The site on this SH3 domain-containing protein from Gammaproteobacteria posed a mixed chemical problem. Its strands exposed leucine, methionine, valine and isoleucine among charged and polar groups, with acidic loops alongside. A binder had to cover the nonpolar surface without leaving its polar neighbours short of partners.

Target sequence: MAFISLSNLAAKTGRVVQSQHVTATQTKKSTGAVELGFRLSKSAMDETGIAIGDRVDILYDKDENQWMIKKISGGGFGVSGQKNKHGGYSSCAVRLTLRPGFPRLSEDEDENKKLLSDDSVTQLSEGVIIFRLSDE

Starting binder, a helical minibinder of 72 residues: MSLLEEGVALLRELLAEAAAKYPGEEGRERAEDIILMEMIREFRRRGMSNEDLRQLIKEYNRIVRELRAAQQ

Co-folded model of the target and the binder:
Amino acid sequence: MAFISLSNLAAKTGRVVQSQHVTATQTKKSTGAVELGFRLSKSAMDETGIAIGDRVDILYDKDENQWMIKKISGGGFGVSGQKNKHGGYSSCAVRLTLRPGFPRLSEDEDENKKLLSDDSVTQLSEGVIIFRLSDE
Amino acid sequence: MSLLEEGVALLRELLAEAAAKYPGEEGRERAEDIILMEMIREFRRRGMSNEDLRQLIKEYNRIVRELRAAQQ
């Protein structure tokens, strides 16, 4: 069966202020480095309490194709973002440079790739978000 | 015993074991992260509902907090 949801497709191709809990990107930068990024929506930030300035770990379960971003006391990756005109945040991001052995969204490092979390299986709790990415 | 109660009991055992095995914060946090990922994988496979998985994660956080407070 090869049916696709036009509403899901439209959501993935349009600009939506309130999208899925997590947006993951893989982008080749002009320096040649490949960056993996995870953007958490405002609702995901509110439910987890993950905020700009926090440190997080990123775990990937290859067998279940499942990711976890979890707040930690130190080390890990920094959470960044920009304040809006009202002094709040509409989202936050965690970015890292891909290294050998890191999981990838696309085997083609020259491809810019964007995947959205499947929110029907996303788990949100204090300090943690566990998710799977759509289309992969 | 319900599937959720089984999960909470197993979490308590594994997290206590990790706290005893890894007194350093870095090693213990890593073990806690892995335990959570593996528990979610296992109990989803056993048919735990999304609502109960969310509760399991809440219990995980509570147990971790309790164990750290006990070491102060």

All structures and binding outcomes here were computed rather than measured. Each round changed the parent sequence, meaning the best binder up to that point.

## Round 1: positions 54 and 57

Carrying arginine 54 to glutamine and isoleucine 57 to leucine, the binder improved in predicted binding and became the parent sequence. On helix 3, position 54 gave up a salt bridge with target Glu47 and gained a hydrogen bond to the backbone of target Leu124. Leu57 still lay against target Gln123 and Ser125, and also reached Leu124 and Val128. Either change could have supplied the gain.

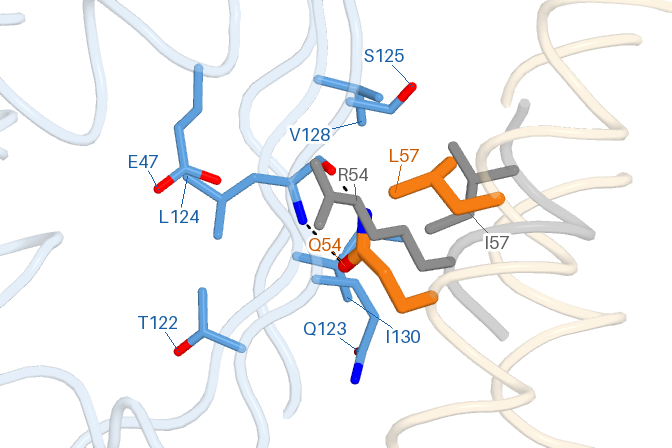
Arginine 54 to glutamine and isoleucine 57 to leucine, with old side chains gray, new ones orange, and target residues including Glu47, Leu124 and Val128 blue. Throughout, dashed lines are the polar contacts of just the one model drawn; the text goes by what most predictions agree on, which may be fewer bonds.

## Round 2: positions 27 and 40

Following glycine 27 to proline and isoleucine 40 to valine, the binder was predicted to bind more tightly, and both helix 2 changes were kept. Position 27 had no lasting target contact, and Val40 met target Ile130 as isoleucine had. Elsewhere, binder Leu57 reached Ile130 and binder Tyr60 hydrogen-bonded to target Lys70, suggesting an indirect adjustment in fit.

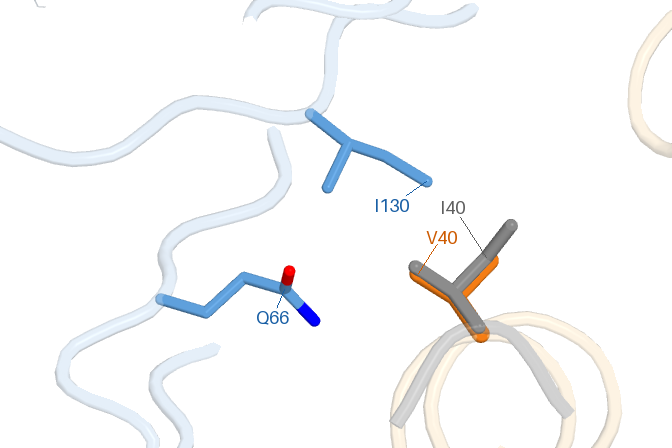
Isoleucine 40 to valine, with target Gln66 and Ile130.

## Round 3: positions 29 and 54

The variant with glutamate 29 to glutamine and glutamine 54 to asparagine showed reduced predicted binding and was dropped. On helix 2, Gln29 still touched target Ile72 but lost glutamate's hydrogen bonds to target Ser73, while Asn54 kept the bond to target Leu124. A neutral amide may suit the serine less well than a carboxylate, though neither change was tested alone.

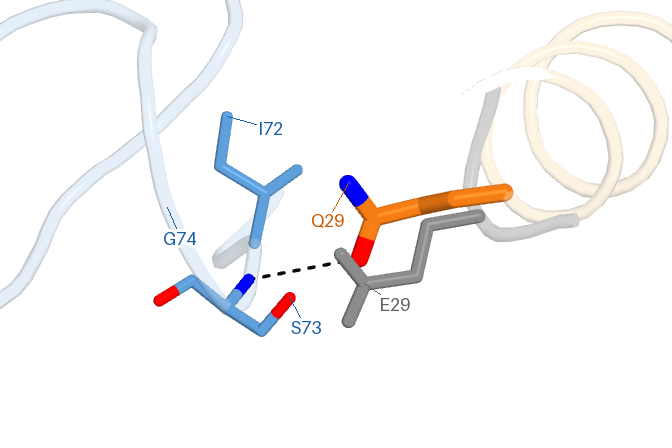
Glutamate 29 to glutamine, with target Ile72 and Ser73.

## Round 4: position 36

Carrying leucine 36 to methionine, the binder was greatly impaired in predicted binding, so leucine stayed. From helix 2, Leu36 had spanned target Met68 and Ile130, whereas methionine met only Met68. Both are hydrophobic, so leucine's branched shape probably mattered.

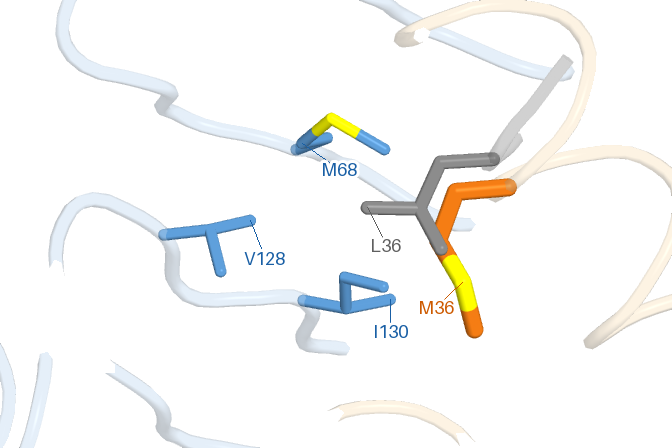
Leucine 36 to methionine, with target Met68, Val128 and Ile130.

## Round 5: positions 29 and 54

Following glutamate 29 to alanine and glutamine 54 to leucine, the binder was expected to bind far less tightly and was discarded. It could not be placed reliably on the target, leaving its contacts unknown. Neither new side chain can hydrogen-bond, which plausibly cost the links to target Ser73 and Leu124.

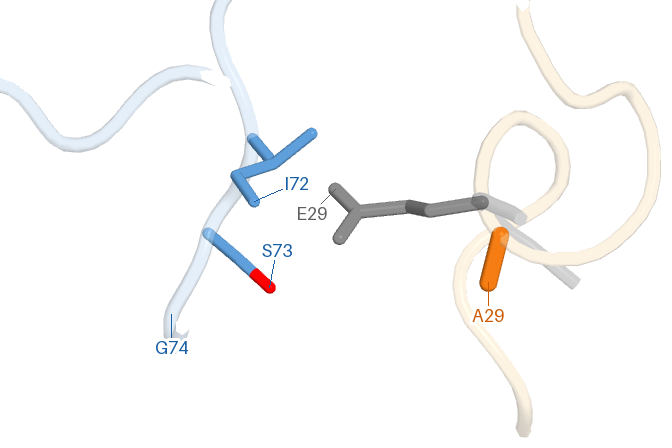
Glutamate 29 to alanine, overlaid on the parent's pose, with target Ile72 and Ser73.

## Round 6: position 41

The arginine 41 to lysine variant showed essentially unchanged predicted binding, and arginine was retained. Lysine preserved the salt bridges from helix 2 to target Asp61 and Asp63 and the contact with Glu64. Either positive side chain apparently suited this acidic cluster.

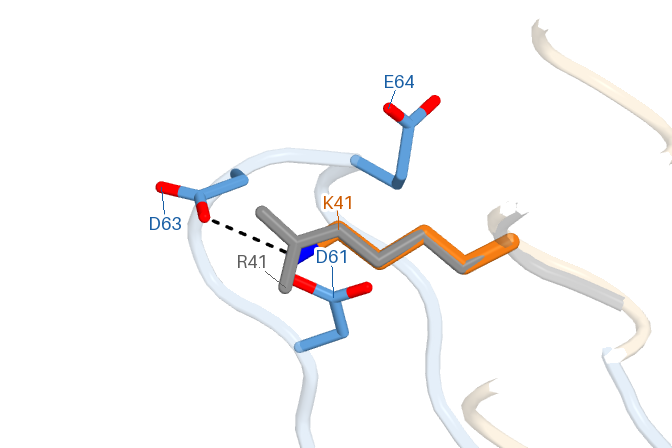
Arginine 41 to lysine, with target Asp61, Asp63 and Glu64.

## Round 7: position 7

Carrying glycine 7 to alanine, the binder improved in modelled binding and became the parent sequence. This helix 1 position had no stable target contact with either residue, and a new contact between binder Asp33 and target Asp57 explained little. Alanine favors helices more than glycine does, so it may have steadied the fold.

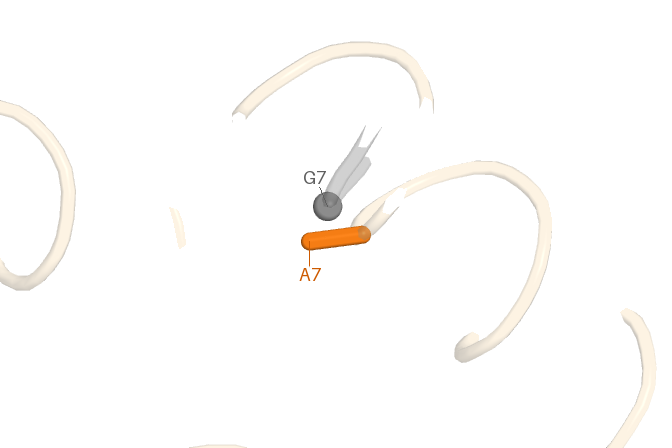
Glycine 7 to alanine, with no target residue near enough to draw.

## Round 8: positions 33 and 71

Following aspartate 33 to alanine and glutamine 71 to glutamate, the binder was predicted to bind more tightly, and both changes went forward. On helix 2, Asp33 had formed a salt bridge with target Lys70 but sat near the negative charge of target Asp57. Ala33 still rested against target Leu59 and Lys70, while position 71 on helix 3 made no persistent contact. Relief of repulsion may have outweighed losing that bridge and another between binder Arg30 and target Asp57, although alanine's effect was not isolated.

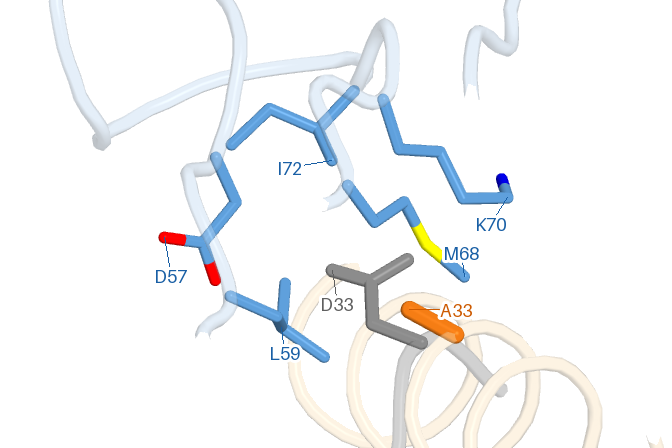
Aspartate 33 to alanine, with target Asp57, Leu59 and Lys70.

## Round 9: position 41

The arginine 41 to tyrosine variant showed reduced predicted binding and was set aside. Tyrosine touched only target Glu64, and the salt bridges to Asp61 and Asp63 disappeared. Since lysine had been tolerated, positive charge seemed to be the important property.

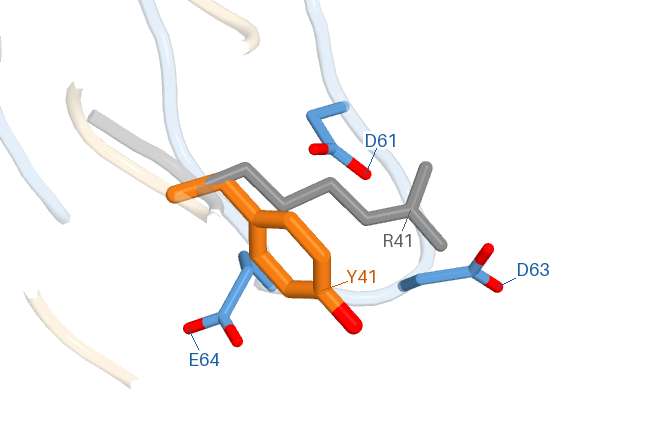
Arginine 41 to tyrosine, with target Asp61, Asp63 and Glu64.

## Round 10: position 26

Carrying glutamate 26 to glutamine, the binder was about level with the parent sequence in predicted binding, and glutamate stayed. Either residue at this helix 2 position only grazed target Gly74 and Gly75, so the charge probably had little to act on.

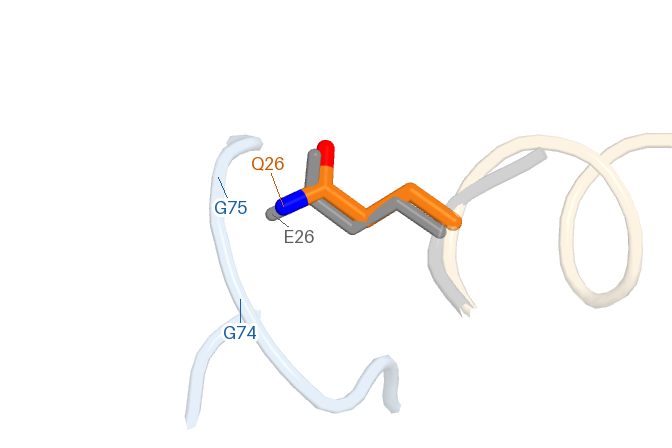
Glutamate 26 to glutamine, with target Gly74 and Gly75.

## Round 11: positions 33 and 64

Following alanine 33 to aspartate and valine 64 to glutamine, the binder was expected to bind less tightly and was dropped. The salt bridges made by binder Asp33 and Arg30 returned, but Asp33 again lay near target Asp57. Gln64 on helix 3 merely brushed target Lys70. This supported the repulsion reading of round 8, without excluding a cost from Gln64.

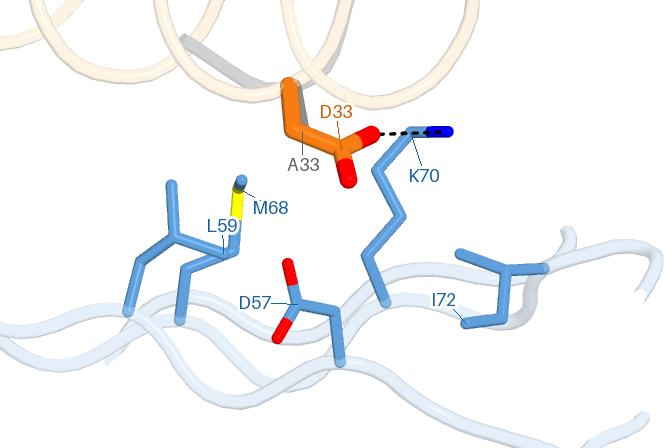
Alanine 33 to aspartate, with target Asp57, Leu59 and Lys70.

## Round 12: positions 26 and 61

The variant with glutamate 26 to leucine and asparagine 61 to glutamine showed reduced computed binding and was not kept. Leu26 settled against target Gly74. On helix 3, Gln61 held the backbone of target Glu126 but lost asparagine's hydrogen bond to target Ser125. The longer amide may have fitted poorly, though leucine could have contributed.

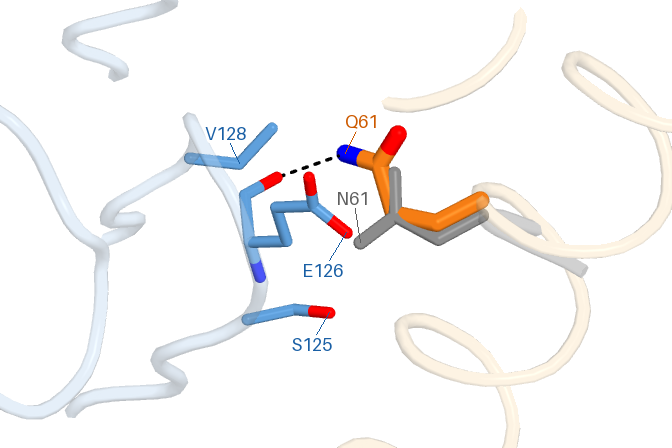
Asparagine 61 to glutamine, with target Ser125 and Glu126.

## Round 13: position 60

Carrying tyrosine 60 to aspartate, the binder was roughly unchanged in predicted binding, and tyrosine remained. This helix 3 position lost its contact with target Lys70, while binder Asn50 gained a hydrogen bond to target Gln123. The ring's contact appeared either dispensable or compensated.

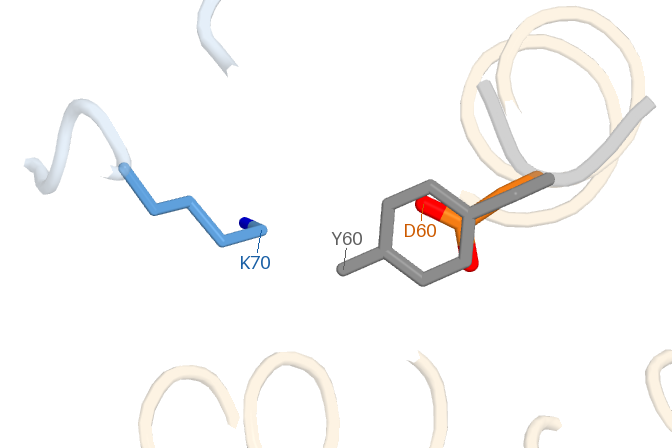
Tyrosine 60 to aspartate, with target Lys70.

## Round 14: positions 54 and 61

Following glutamine 54 to asparagine and asparagine 61 to tyrosine, the binder was predicted to bind far less tightly and was discarded. Asn54 lacked the hydrogen bond to target Leu124. Tyr61 bonded to target Glu126, but no longer to its backbone or to Ser125, and binder Arg65 lost its salt bridge with Glu126. Together, the changes seemed to disrupt the polar contacts along helix 3.

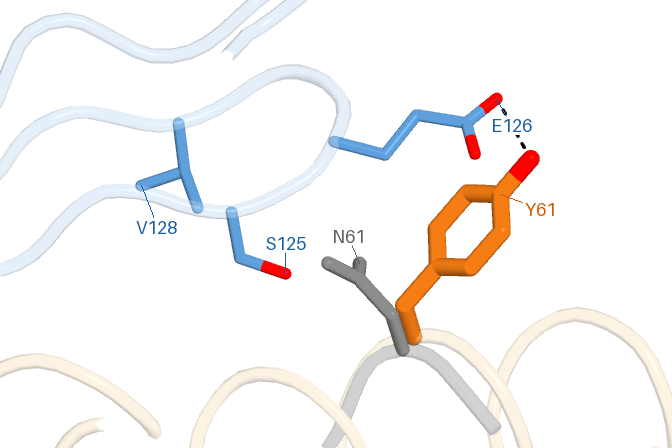
Asparagine 61 to tyrosine, with target Ser125 and Glu126.

## Round 15: positions 26 and 51

The variant with glutamate 26 to glutamine and glutamate 51 to arginine showed about the same predicted binding, so the parent sequence stood. Gln26 again skimmed target Gly74 and Gly75. Position 51 on helix 3 had no steady partner on the target, which probably explained why charge reversal was tolerated.

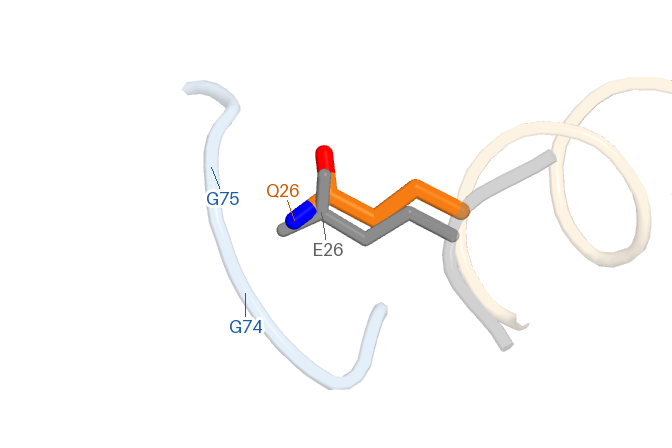
Glutamate 26 to glutamine, with target Gly74 and Gly75.

## Round 16: positions 36 and 61

Carrying leucine 36 to histidine and asparagine 61 to glutamate, the binder was severely impaired in predicted binding and was dropped. No dependable bound structure emerged to explain the loss. In the parent's arrangement, polar histidine would have faced target Met68 and Ile130, and glutamate might have repelled target Glu126.

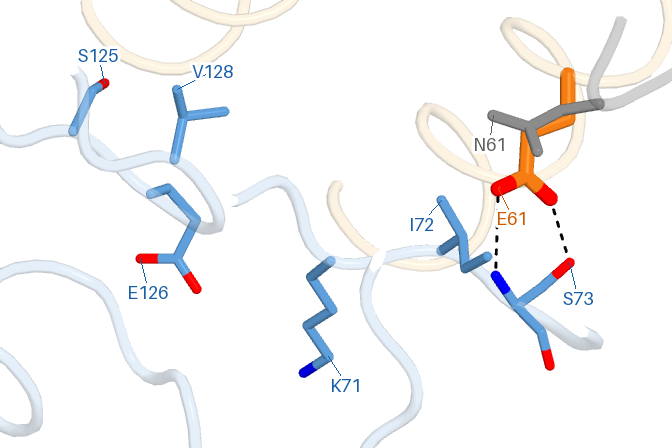
Asparagine 61 to glutamate, with target residues including Ser125 and Glu126.

## Round 17: positions 29 and 65

Following glutamate 29 to alanine and arginine 65 to phenylalanine, the binder was expected to bind much less tightly, and neither change was kept. Ala29 lost the hydrogen bonds to target Ser73 and scarcely reached Ile72. On helix 3, Phe65 offered nothing in place of the salt bridge with target Glu126. Both losses may have mattered.

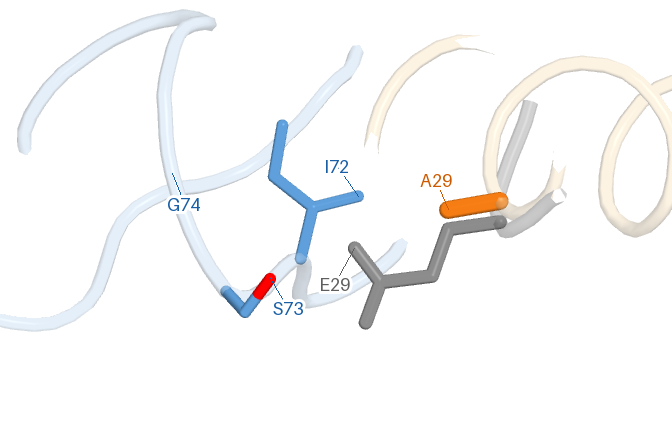
Glutamate 29 to alanine, with target Ile72 and Ser73.

## Round 18: positions 53 and 61

The variant with leucine 53 to phenylalanine and asparagine 61 to glutamine showed reduced predicted binding and was set aside. Phe53 on helix 3 lay against target Gln123, as leucine had. Gln61 again missed target Ser125, echoing round 12, although once more alongside a second change.

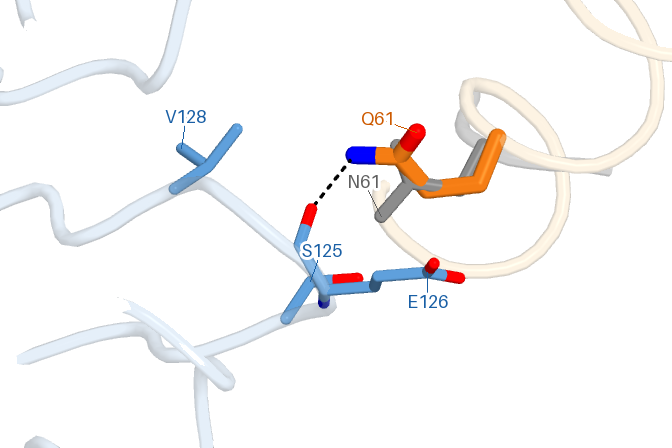
Asparagine 61 to glutamine, with target Ser125 and Glu126.

## The resulting design and the target's preferences

The best design was the parent sequence from round 8, with far better predicted binding than the start. It carried Ala7, Pro27, Ala33, Val40, Gln54, Leu57 and Glu71.

Final sequence: MSLLEEAVALLRELLAEAAAKYPGEEPRERAEAIILMEMVREFRRRGMSNEDLQQLLKEYNRIVRELRAAEQ

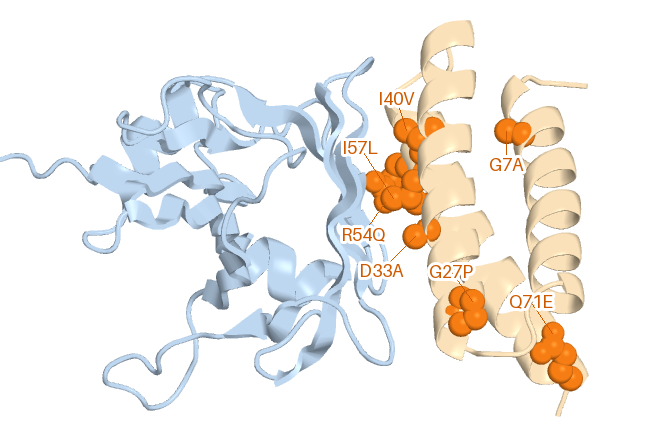
The final complex, with the target pale blue, the binder pale orange and side chains differing from the start as orange spheres.

The predictions favored a closely fitted nonpolar centre, with binder Leu36 across target Met68 and Ile130, binder Leu57 against target Val128 and Ile130, and a small, uncharged residue at 33 beside target Leu59. Binder Met37 also lay broadly across the strands but was never varied.

Around that centre, they favored arginine or lysine at binder position 41 for target Asp61 and Asp63. Paired changes pointed, less certainly, to glutamate at 29 for target Ser73, glutamine at 54 for the backbone of target Leu124, asparagine at 61 for target Ser125 and Glu126, and arginine at 65 for Glu126. Away from the interface, alanine was preferred to glycine at 7.

On the binder, the predictions argued against methionine at 36 and tyrosine at 41. With the same caution about paired changes, they also disfavored histidine at 36, aspartate at 33, a neutral residue at 29 and larger side chains at 61.